Side-chain swaps in a minibinder against a bacterial flavin reductase

The target was a bacterial flavin reductase family protein.

Target sequence: MRRRGRTDGAAVISLDPASLNPTRSYLLQIACIQPRPIALVATCSAAGVVNLAPFSYFTGVASTPPTLCLSISRRQPEKDTYANLLATRELVVHMVDRPMAERMVACSADYPPEVNELATCGFTAVASEVVKPPRVAEAPIAMECRLRQVVEVVEGDHGAHLVLATILRYHVSEAVWNGGRIDSTPLDPIGRLGGQSYCTCRTRFDLPRPPKP

Starting binder: GEPDEEIDNARDIREIILRKIAELARDFRETEASGEMTPELRAEFEKRFRELYEELALIDEYLREFAPN

All structures and outcomes here came from prediction, and none from measurement.

The first design carried R19N and ranked about the same as the starting binder, which remained the incumbent. In the binder's first helix, Arg19 had formed a salt bridge with the target's Asp157, whereas Asn19 found no lasting partner. That bridge apparently contributed little.

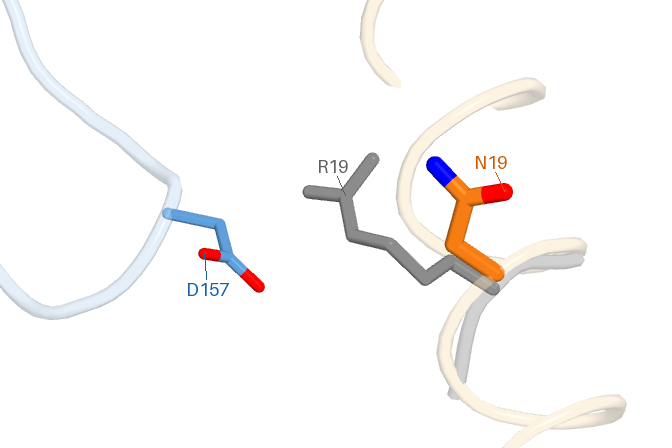
R19N is shown near Asp157, with the old side chain gray, the new one orange and target residues blue. These views use one predicted model apiece and draw its polar contacts as dashes; the description keeps to bonds found in a majority of the models.

With I59F, computed binding went down sharply, and the swap was dropped. Ile59, in the second helix, had rested against the target's Thr23. The ring may have been too bulky there, but the design could not be placed reliably on the target, leaving the cause uncertain.

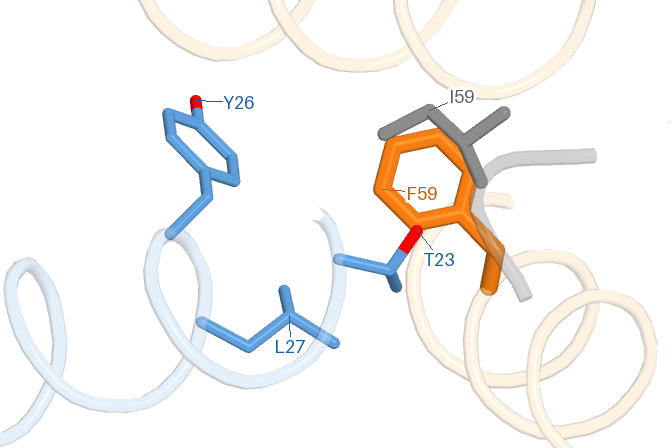
I59F is shown with the target's Thr23, Tyr26 and Leu27.

A10L ranked better and became the incumbent. Ala10, in the first helix, had only grazed the target's Tyr26, while leucine packed against both Tyr26 and Leu27. The larger nonpolar side chain probably covered this hydrophobic patch more fully. The binder's Ile13 also shifted from the target's Thr23 to Pro22 and His158.

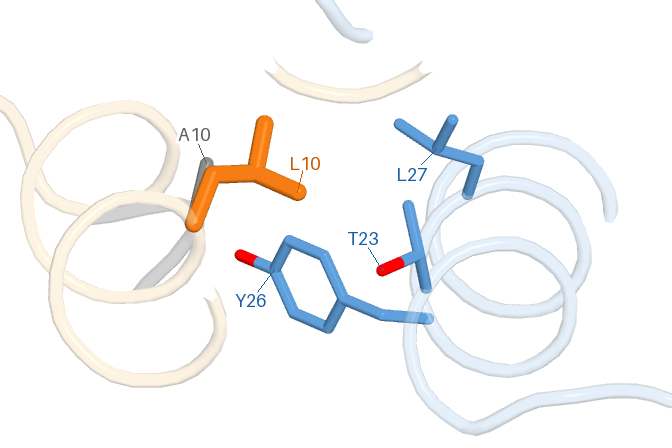
A10L is shown with the target's Thr23, Tyr26 and Leu27.

The predicted effect of P3Y + E5T was strongly negative, and neither swap was kept. Pro3, in the binder's N-terminal loop, had lain against the target's Asp110. Glu5, at the start of the first helix, had packed against the target's Phe55 and hydrogen-bonded to Ser56. No dependable model of the complex emerged, and the blame could not be divided between the swaps.

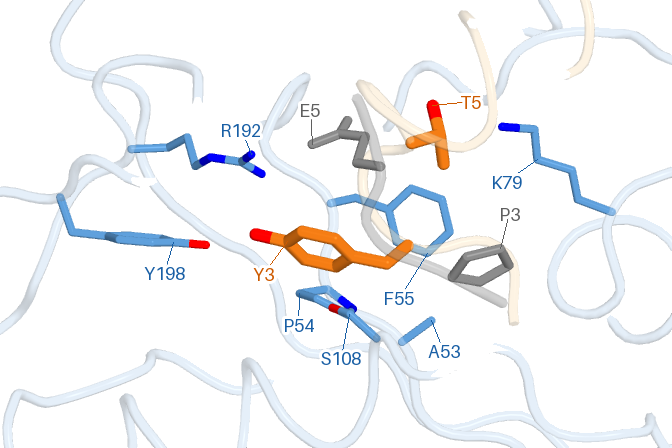
P3Y + E5T is overlaid on the earlier design's pose, near target residues including Phe55, Ser108 and Arg192.

D12N sent computed binding up and was carried forward. Asp12, in the first helix, had made a salt bridge with the target's Arg75. Asparagine lost the bridge but stayed against Arg75 and hydrogen-bonded to the backbone of the target's Arg74. An amide can donate a hydrogen bond where a carboxylate cannot, which may explain the gain.

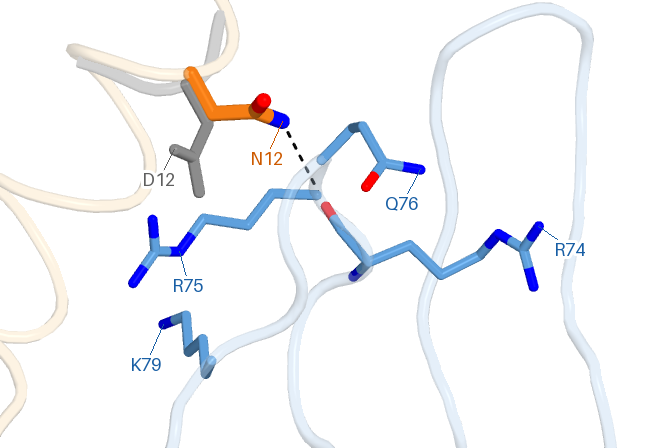
D12N is shown with the target's Arg74, Arg75, Gln76 and Lys79.

E5Y ranked far worse than the incumbent. Tyrosine packed against the target's Phe55 and Tyr57 but gave up the glutamate's hydrogen bonds to the side chain and backbone of Ser56. The binder's Gly1 and Glu2 lost hydrogen bonds too. Aromatic packing seemed a poor substitute for a polar anchor.

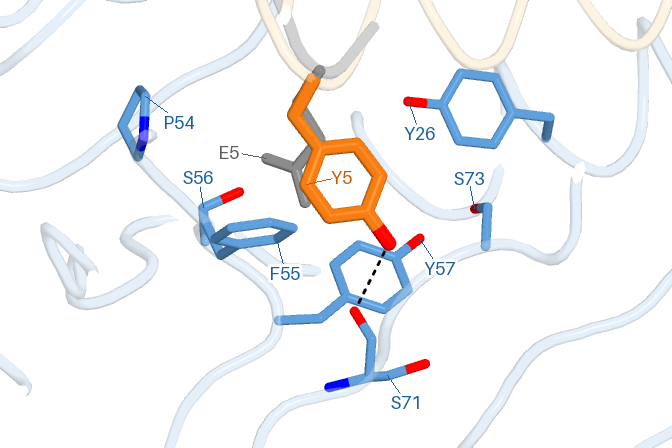
E5Y is shown with target residues including Phe55, Ser56 and Tyr57.

For I16E + R19N, the predicted effect was negative and large, so the incumbent stood. Ile16, in the first helix, had packed against the target's Asp157 and His158; glutamate kept only a hydrogen bond to His158. Asn19 again had no steady partner. Since R19N alone had been neutral earlier, suspicion fell on I16E, which traded nonpolar contact for a negative charge near Asp157.

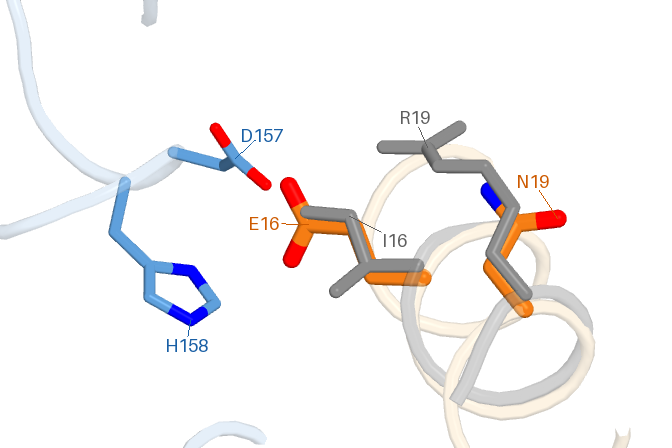
I16E + R19N is shown with the target's Asp157 and His158.

Computed binding went down with E5D, and the swap was discarded. Aspartate formed a salt bridge with the target's Lys79 but left Phe55 and Ser56. The charge was unchanged, so the shorter side chain probably lacked the necessary reach.

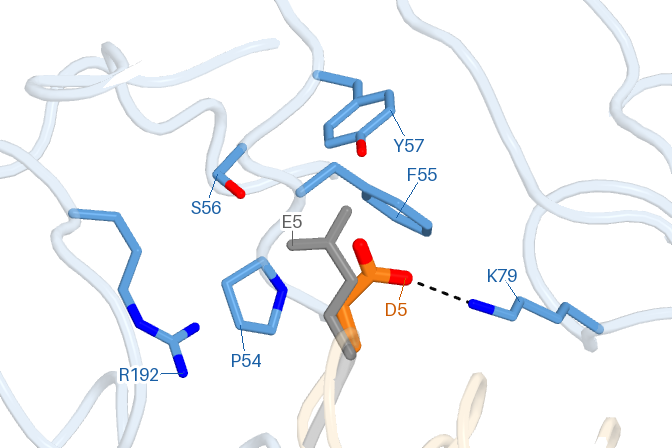
E5D is shown with target residues including Phe55, Ser56 and Lys79.

E2R ranked worse and was set aside. Glu2, in the N-terminal loop, had nestled against the target's Ala53 and Lys79, hydrogen-bonding to Asn51, the Thr81 side chain and the backbone of Asp80 and Thr81. Arginine made only glancing contacts. Although it removed a like-charge pairing with Asp80, it could not accept hydrogen bonds, which probably mattered more.

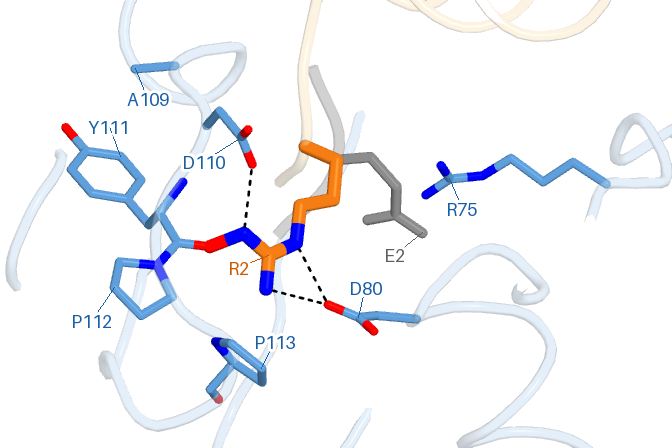
E2R is shown with target residues including Arg75, Asp80 and Asp110.

E2D had a positive predicted effect and gave a new incumbent. Aspartate kept the hydrogen bonds to the target's Asp80 and Thr81 while losing the one to Asn51. A shorter carboxylate may have fitted more easily, though the contacts did not explain the gain.

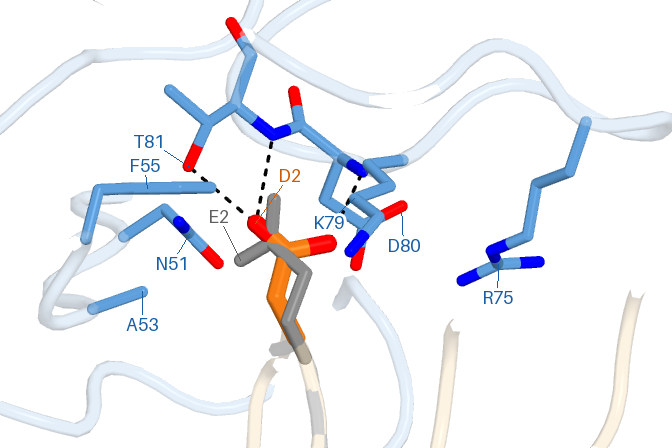
E2D is shown with target residues including Asn51, Asp80 and Thr81.

With E5P, the design ranked worse, and Glu5 stayed. Proline still packed against the target's Phe55, but its ring offered no hydrogen bonds to Ser56. As with tyrosine and aspartate, losing those bonds was the likely cost.

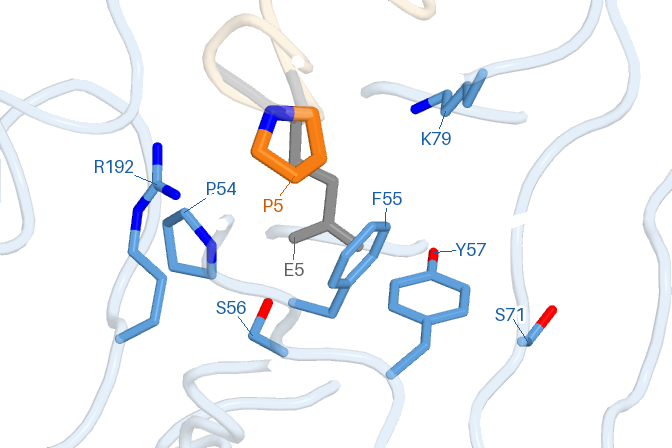
E5P is shown with target residues including Phe55, Ser56 and Tyr57.

E6Y brought computed binding down and was not retained. Glu6, in the first helix, had formed salt bridges with the target's Arg36 and Arg192 and a hydrogen bond to the backbone of Gly195. Tyrosine kept the packing against the target's Tyr26 and Ile30 but none of those polar links. The arginine pair appeared to need a negative partner.

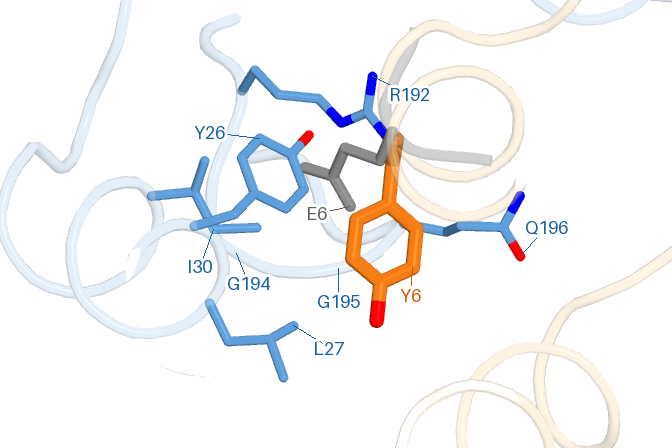
E6Y is shown with target residues including Tyr26, Ile30, Arg192 and Gly195.

The predicted effect of E5P + I13F was roughly neutral, leaving the incumbent in place. Pro5 again lost the bonds to the target's Ser56. In the first helix, Ile13 had touched the target's Pro22 and His158, whereas Phe13 packed against Thr23, Tyr26 and His158. Because E5P alone had ranked worse against the same incumbent, the phenylalanine seemed to offset that loss.

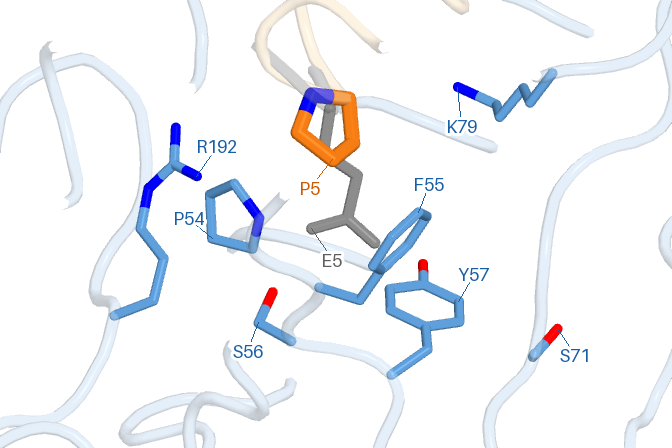
The E5P swap of this pair is shown with target residues including Pro54, Phe55 and Ser56.

D2L + D4E ranked far worse, and both loop swaps were dropped. Leucine could not supply the side-chain hydrogen bonds of Asp2 to the target's Asp80 and Thr81. Glutamate lengthened Asp4, which had formed a salt bridge with the target's Arg192 and a backbone hydrogen bond with Ser108. The modelled placement was unreliable, and either swap could have been responsible.

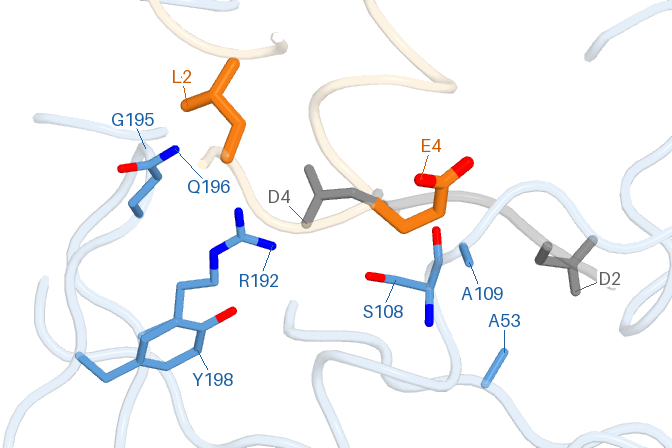
D2L + D4E is overlaid on the earlier design's pose, near target residues including Ala53, Ser108 and Arg192.

Computed binding went up with I13F + E15K, and both first-helix swaps entered the incumbent. Phe13 again exchanged the target's Pro22 for Thr23 and Tyr26 while keeping His158. Glu15 had lacked a steady partner, and lysine merely brushed the target's Gln76. The binder's Arg19 regained its bridge to Asp157, while Leu10 lost contact with the target's Leu27. Aromatic packing was a plausible source of the gain, but neither swap was tested alone.

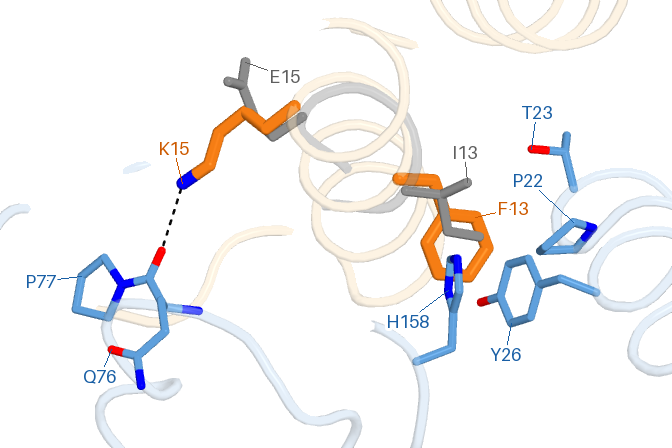
I13F + E15K is shown with target residues including Thr23, Tyr26, Gln76 and His158.

L10E had a negative predicted effect, so leucine stayed. Leu10 had packed against the target's Tyr26, whereas glutamate only skimmed Thr23, Tyr26 and Leu27. Together with A10L, this suggested that the patch favored a sizeable nonpolar side chain.

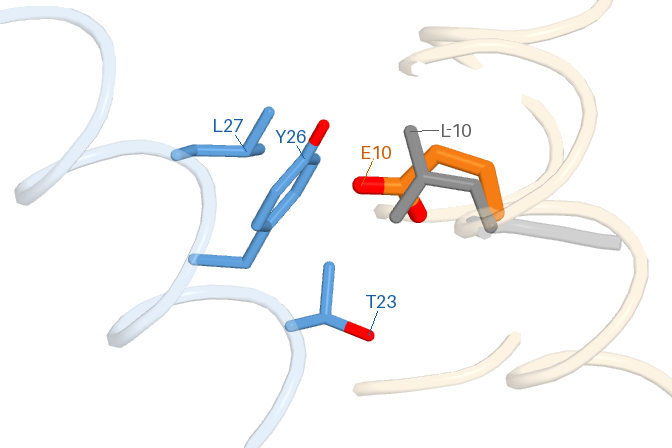
L10E is shown with the target's Thr23, Tyr26 and Leu27.

The best design combined E2D + A10L + D12N + I13F + E15K. It ranked far better than the start, and its interface was predicted with confidence.

Final binder: GDPDEEIDNLRNFRKIILRKIAELARDFRETEASGEMTPELRAEFEKRFRELYEELALIDEYLREFAPN

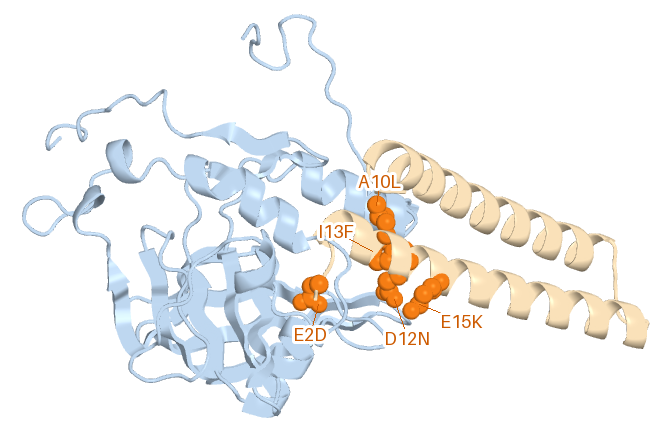
The final complex is shown with the target pale blue, the binder pale orange and the changed side chains as orange spheres.

For this target, the predictions favored an acidic binder N-terminus with well-matched side-chain lengths: aspartate at position 2 for the target's Asp80 and Thr81, glutamate at 5 for Ser56, and glutamate at 6 for Arg36 and Arg192. The binder's Asp4, Asp8 and Asn9 added polar contacts but were never varied individually. Further along, the predictions preferred leucine at 10 and probably phenylalanine at 13 against the target's Tyr26, an amide at 12 for the Arg74 backbone, and isoleucine at 16 and 59. The salt bridge from binder position 19 looked dispensable.

The changes to avoid, by these predictions, were arginine at binder position 2, any swap that abandoned the target's Ser56 or its arginine pair, a negative charge at 10 and probably at 16, and a bulky ring at 59.